Engineer: The target is the cyclin-dependent kinases regulatory subunit.

Target sequence: MSHKQIYYSDKYDDKEFEYRHVMLPKDIAKLVPKTHLMSESEWRNLGVQQSQGWVHYMIHEPEPHILLFRRPLPKKPKK

Starting nanobody, numbered sequentially along its chain: QVQLVESGGGSAQPGGSLRLSCAVSGSSILNAIIGWFRQAPGKQRELVARIRGFPDVINYADSVKGRFTISRDNGWNTVYLQSNSLKPEDSAVYYCNVRPLFKSLPGNGQYWGQGTQVTVSS

The predicted pose of the binder on its target:
Amino acid sequence: MSHKQIYYSDKYDDKEFEYRHVMLPKDIAKLVPKTHLMSESEWRNLGVQQSQGWVHYMIHEPEPHILLFRRPLPKKPKK
Amino acid sequence: QVQLVESGGGSAQPGGSLRLSCAVSGSSILNAIIGWFRQAPGKQRELVARIRGFPDVINYADSVKGRFTISRDNGWNTVYLQSNSLKPEDSAVYYCNVRPLFKSLPGNGQYWGQGTQVTVSS
């Protein structure tokens, strides 16, 4: 059953980055470029709404309607 | 519709090993957070290990670091916990937990297995 809205996963993180998956409706997913990772303007033009700093960093070919995002975690001050 | 079947529990001597398995049906483990939790009698359920996302992002409880290894086999939709250097303190019922990353999707919820007993002799 196809859905009509964009879904945003919970975030998860490692030591350097936080990550998020974004699921697109099938009709919007057809517009995702297959040749490059999207810029911020490109994925915002598809209707993805999230704060600044998120990078489309990987293509998951078996599930192309799911976008994989990451962004750097805030660095702690050095001592 | 999502089902989890834990296996691989049993008895071990101190210093021994067991490999726990969690076979998942009805949902893909690639878009889920999968964890192993354990509960000893009279204690609260505690996180042992968690594997998330794609690529894998893994966390361990301090009490098992260096001794336990979580992994997954995407072809069998199964998550494993290789439990080495077992101690009597590791005795507990071990539960597999699957939490879909997309909680807002209709029908997505958190799922628990029935548990598998691990007993390490003292």

Analyst: All structures and binding outcomes here are computed predictions, and none comes from a measurement.

Engineer: With the starting design as the reference, what does F54K in CDR2 do?

Analyst: It is predicted to be severely damaging. The binder's F54 rests against target M58 and H60, whereas the lysine candidate has no reliable docked position. A plausible reading is that this spot needs a hydrophobic side chain, and that partly burying a charged amine costs too much.

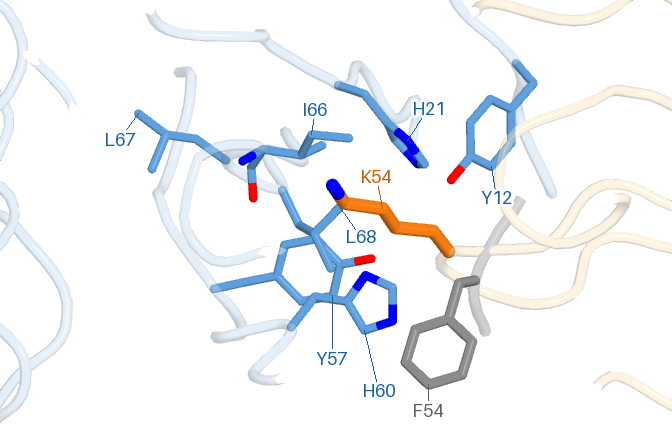
F54K laid onto the reference pose near target Y12, H21, Y57, H60 and L68, with the old side chain gray, the new one orange and target residues blue. Throughout, dashed lines are the polar contacts of just the one model drawn; the discussion ignores those that don't recur across predictions.

Engineer: How about L101M+F102Y in CDR3?

Analyst: That pair is expected to reduce affinity. In the reference, binder L101 makes a backbone-to-backbone hydrogen bond with target D10 and leans on Y12 and H21. Binder F102 nestles among target Y7, Y8, S9, H21, V22, M23 and I66. The candidate's placement is uncertain, so its contacts are unknown. Methionine's flexibility or tyrosine's added hydroxyl could disturb the fit, but their effects cannot be separated here.

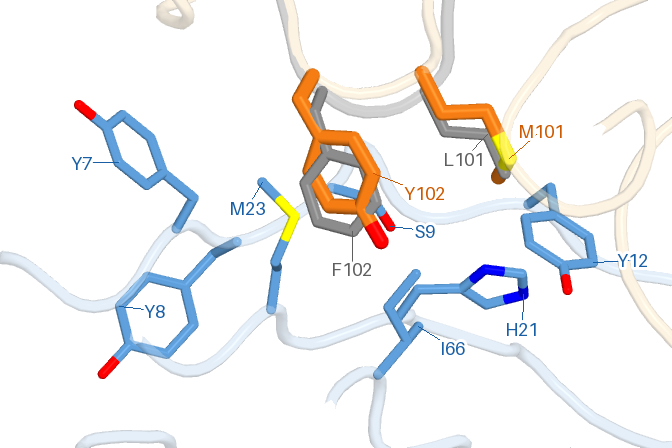
L101M+F102Y with target Y7, Y8, S9, Y12, H21, M23 and I66.

Engineer: And F102Y+L105F, in the same loop?

Analyst: This combination is predicted to be deleterious. Binder L105 lies against target Y7 and M23, which also border F102, so both edits add bulk to one patch. No dependable binding arrangement emerges. The tyrosine is common to this candidate and the previous one, which makes it a suspect, though it never appears alone.

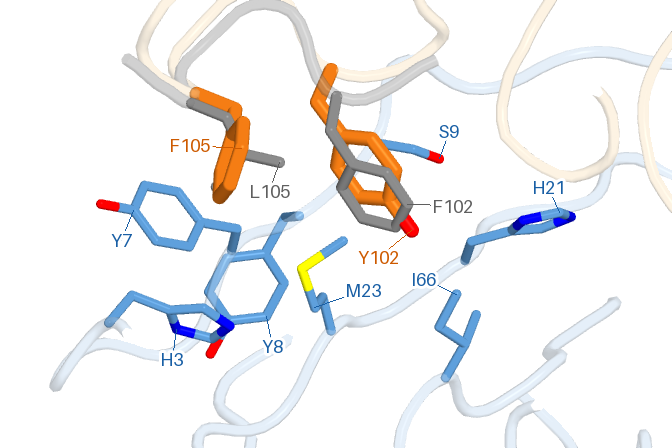
F102Y+L105F with target H3, Y7, Y8, S9, H21, M23 and I66.

Engineer: What happens with F54L+P55T in CDR2?

Analyst: Affinity is expected to drop sharply. Binder P55 touches target Y57 and M58, beside F54's contact with M58 and H60, and the edited nanobody cannot be placed with confidence. Losing an aromatic ring and a backbone-restraining proline together may unsettle the loop, although this candidate cannot assign the cost to either edit.

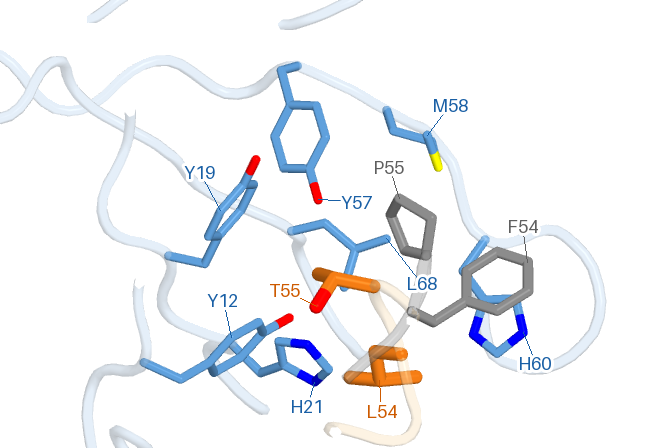
F54L+P55T laid onto the reference pose near target Y12, Y19, H21, Y57, M58, H60 and L68.

Engineer: What about F102L by itself?

Analyst: It is predicted to be highly deleterious. The phenylalanine spans a pocket running from target Y7 through S9 across to H21, M23 and I66, and with leucine there is no convincing complex. Leucine is hydrophobic too, so the pocket probably depends on the size and flat shape of the ring.

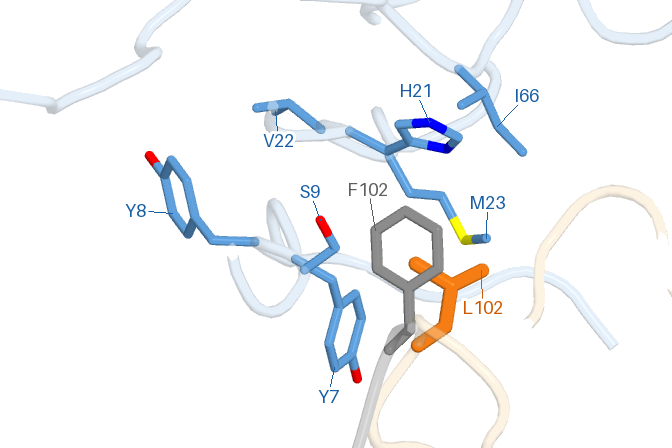
F102L laid onto the reference pose among target Y7, Y8, S9, H21, V22, M23 and I66.

Engineer: How does V57W+F102N fare, with edits in both CDR2 and CDR3?

Analyst: A large reduction in affinity is expected. Binder V57 sits against target Y12 and Y19, where tryptophan would need much more room, while asparagine puts a small polar amide into F102's pocket. The candidate's docking is unresolved. Given the leucine result, F102N could be enough to explain the loss, so this says little about V57W.

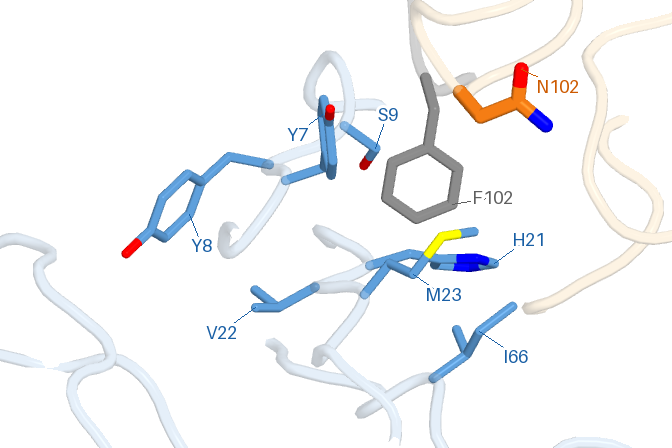
The F102N edit laid onto the reference pose among target Y7, Y8, S9, H21, V22, M23 and I66.

Engineer: What is the prediction for L101G?

Analyst: It is predicted to be damaging. Glycine could in principle keep the backbone hydrogen bond to target D10, but it has no side chain to cover Y12 and H21, and the candidate lacks a trustworthy pose. The leucine likely supplies useful packing and may also steady the backbone next to binder F102.

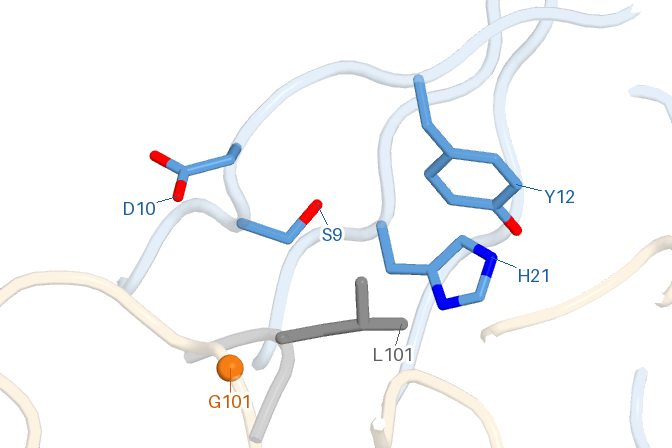
L101G with target S9, D10, Y12 and H21.

Engineer: And F54L on its own?

Analyst: That edit is predicted to be tolerated, and the reference stays unchanged. Leucine keeps the contact with target M58, trades H60 for L68, and hydrogen bonds through its backbone to Y12 and Y57. Elsewhere, binder F102 loses touch with target I66. Set beside lysine, this suggests that position 54 needs hydrophobic character more than a ring. It also points to P55T, alone or in combination with the leucine, as the trouble in F54L+P55T.

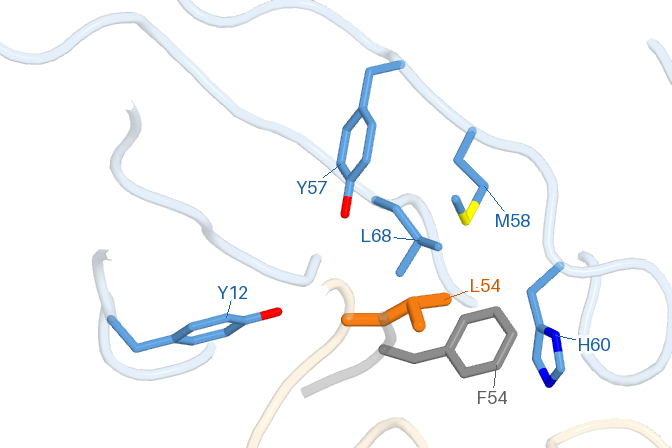
F54L with target Y12, Y57, M58, H60 and L68.

Engineer: What does F102I do?

Analyst: It is expected to reduce affinity greatly. The ring's broad contact with the pocket around target Y7, H21 and M23 gives way to a complex with no well-defined orientation. Isoleucine branches at a different point from leucine, yet neither substitutes, which supports the inference that this pocket needs a flat aromatic side chain.

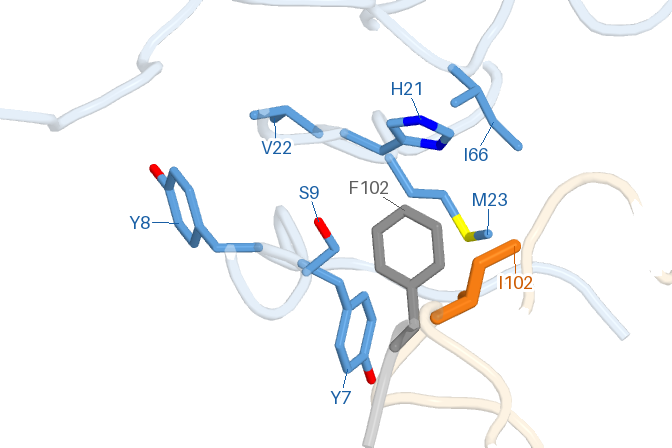
F102I laid onto the reference pose among target Y7, Y8, S9, H21, V22, M23 and I66.

Engineer: Over in CDR1, how does N31D come out?

Analyst: It is predicted to be neutral and is not carried forward. Binder N31 hydrogen bonds to target H21 and E63. Aspartate loses those bonds and brings a negative charge close to E63, while the backbone of binder F54 gains a hydrogen bond to target Y12. That gain may offset the cost, or N31's bonds may contribute little to begin with.

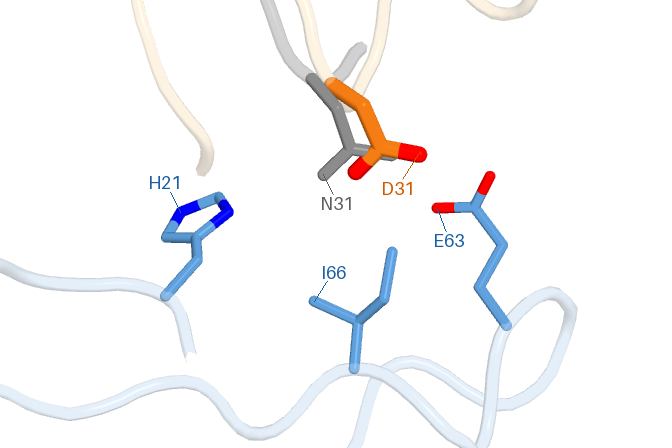
N31D with target H21, E63 and I66.

Engineer: What about G53V in CDR2?

Analyst: The edit is predicted to be deleterious. Binder G53 has no consistent contact with the target, and the valine candidate cannot be docked reliably, so contacts do not explain the result. Glycine allows backbone angles that valine disfavors, and the loop may need them to present F54 and P55.

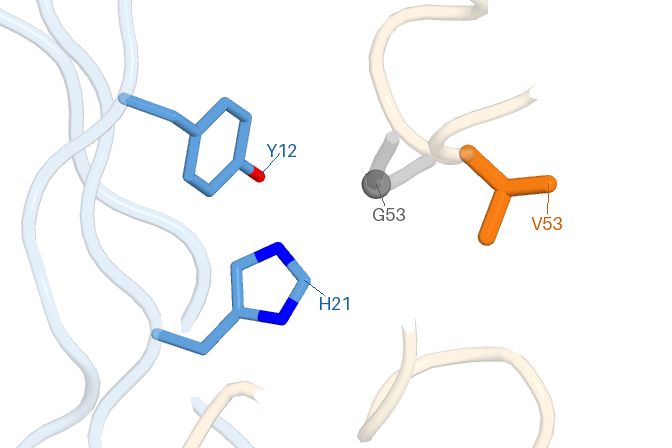
G53V with target Y12 and H21.

Engineer: And its neighbor, R52A?

Analyst: It is expected to enhance affinity substantially, and this candidate becomes the reference. Binder R52 packs against target Y12, and the much smaller alanine still does. The gains appear elsewhere: binder L30 now meets target P62, and binder R50 forms a salt bridge with target D13. Removing a long, charged side chain may let the nanobody settle more snugly and free R50 to reach the aspartate.

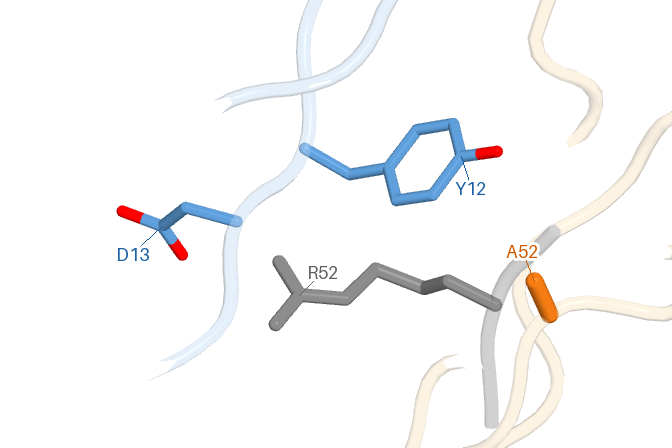
R52A with target Y12 and D13.

Engineer: With R52A in place, what does N59P in CDR2 do?

Analyst: It is predicted to be damaging. Binder N59 hydrogen bonds to the backbone of target D13, while proline makes no lasting contact. The R50 salt bridge to target D13 also disappears, as does the packing of binder L30 on target P62 and binder P55 on target M58. Proline cannot donate a hydrogen bond and constrains the backbone, which may shift the whole binding face.

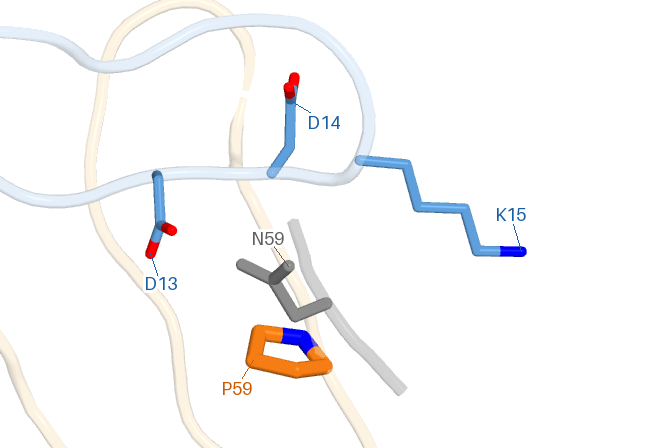
N59P with target D13, D14 and K15.

Engineer: How about P55S?

Analyst: Affinity is expected to stay about the same, so the reference keeps its proline. Binder P55 rests on target M58, whereas serine hydrogen bonds to target Y12 instead. This looks like an even exchange of a small hydrophobic contact for a polar one. Proline's rigidity therefore seems dispensable, at least alongside F54 and A52.

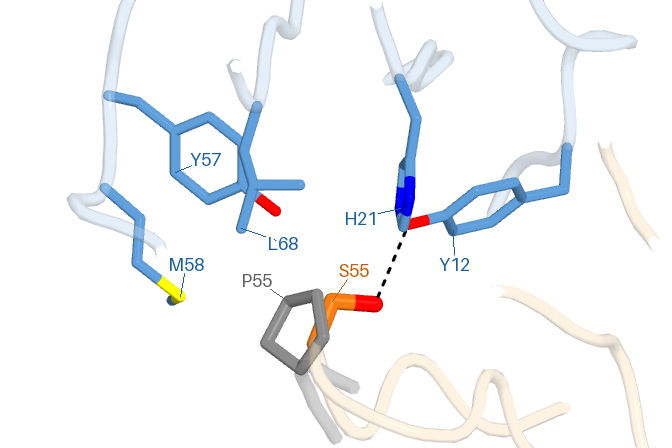
P55S with target Y12, H21, Y57, M58 and L68.

Engineer: Back in CDR3, what comes of S104I?

Analyst: It is predicted to be neutral, leaving the reference as it is. Binder S104 only grazes target Y7, and isoleucine finds no consistent partner. Extra hydrophobic bulk presumably adds nothing when it does not lie against the target.

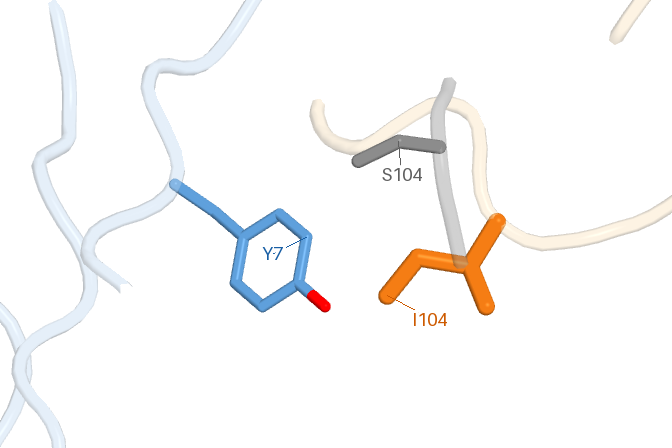
S104I with target Y7.

Engineer: What does V57T do in CDR2?

Analyst: It is expected to reduce affinity. Binder V57 now contacts target Y12, D14 and Y19, and the similarly shaped threonine touches the same residues. However, the salt bridge from binder R50 to target D13 is lost. A hydroxyl in place of a methyl probably suits the tyrosine rings less well, and may disturb the nearby charge pair.

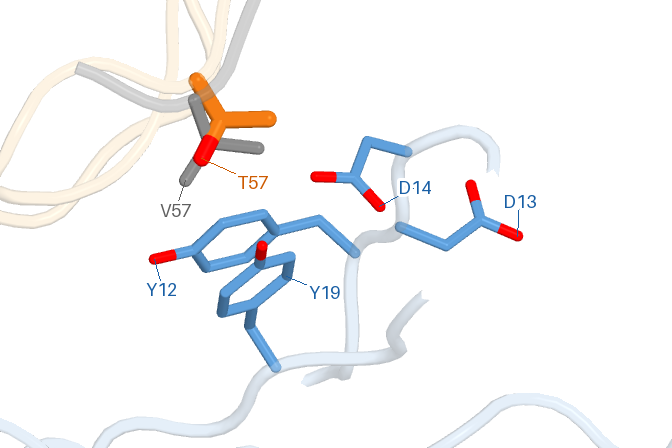
V57T with target Y12, D13, D14 and Y19.

Engineer: And P55W?

Analyst: That edit is predicted to be strongly deleterious. Tryptophan keeps proline's contact with target M58 and reaches Y57 as well, but binder L30 parts from target P62 and binder R50 loses its salt bridge with target D13. Since serine is tolerated, the likely problem is bulk: the large ring may lever the nanobody away from its other contacts.

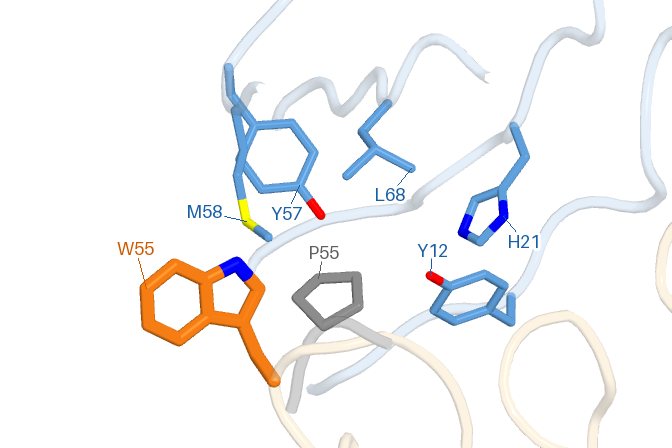
P55W with target Y12, H21, Y57, M58 and L68.

Engineer: What about S104A+P106T in CDR3?

Analyst: The pair is predicted to be advantageous and becomes the reference. Alanine at binder position 104 packs against target Y7, which serine only brushes. Position 106 stays clear of the target as either proline or threonine. The small methyl may fit where isoleucine finds no purchase, or removing the proline may let the loop adjust. Neither edit appears alone, so the credit belongs to the pair.

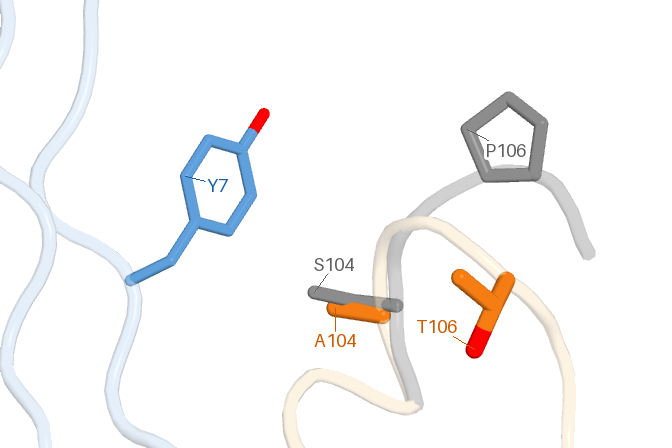
S104A+P106T with target Y7.

Engineer: Which design is the best overall?

Analyst: It is the one carrying R52A+S104A+P106T. It is predicted to bind far better than the starting nanobody, though its modelled interface is only moderately certain.

Final sequence: QVQLVESGGGSAQPGGSLRLSCAVSGSSILNAIIGWFRQAPGKQRELVARIAGFPDVINYADSVKGRFTISRDNGWNTVYLQSNSLKPEDSAVYYCNVRPLFKALTGNGQYWGQGTQVTVSS

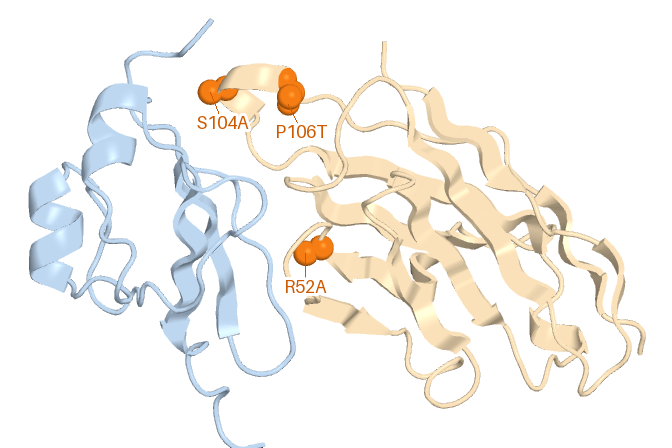
The whole final complex, with the target pale blue, the binder pale orange and side chains that differ from the start shown as orange spheres.

Engineer: So what does this target want from a binder?

Analyst: In CDR3, the predictions favor phenylalanine at 102, filling the pocket around target Y7, H21, M23 and I66. Binder L101 supports it by covering target Y12 and H21 and pairing its backbone with D10, while binder K103 forms a salt bridge to D10. Binder L105 lies on target Y7 and M23, and A104, favored together with T106, adds packing on Y7.

In CDR2, they favor a small side chain at 52 against target Y12, glycine at 53, and a hydrophobic residue at 54 near target M58 and L68. Proline or serine suits 55, and valine suits 57, beside target Y12 and Y19. Binder R50 and N59 are best kept for engaging target D13. The R50 salt bridge arrives with the largest predicted gain and is missing from each later candidate that falls behind.

The predictions argue against aliphatic replacements for F102, stripping the side chain from L101, valine at 53, lysine at 54, tryptophan at 55, threonine at 57 and proline at 59. They also caution against tyrosine or asparagine at 102 and threonine at 55, though those appear only in combinations. Overall, they favor keeping the hydrophobic anchors and using compact residues nearby, so that the whole binding face can settle against the target.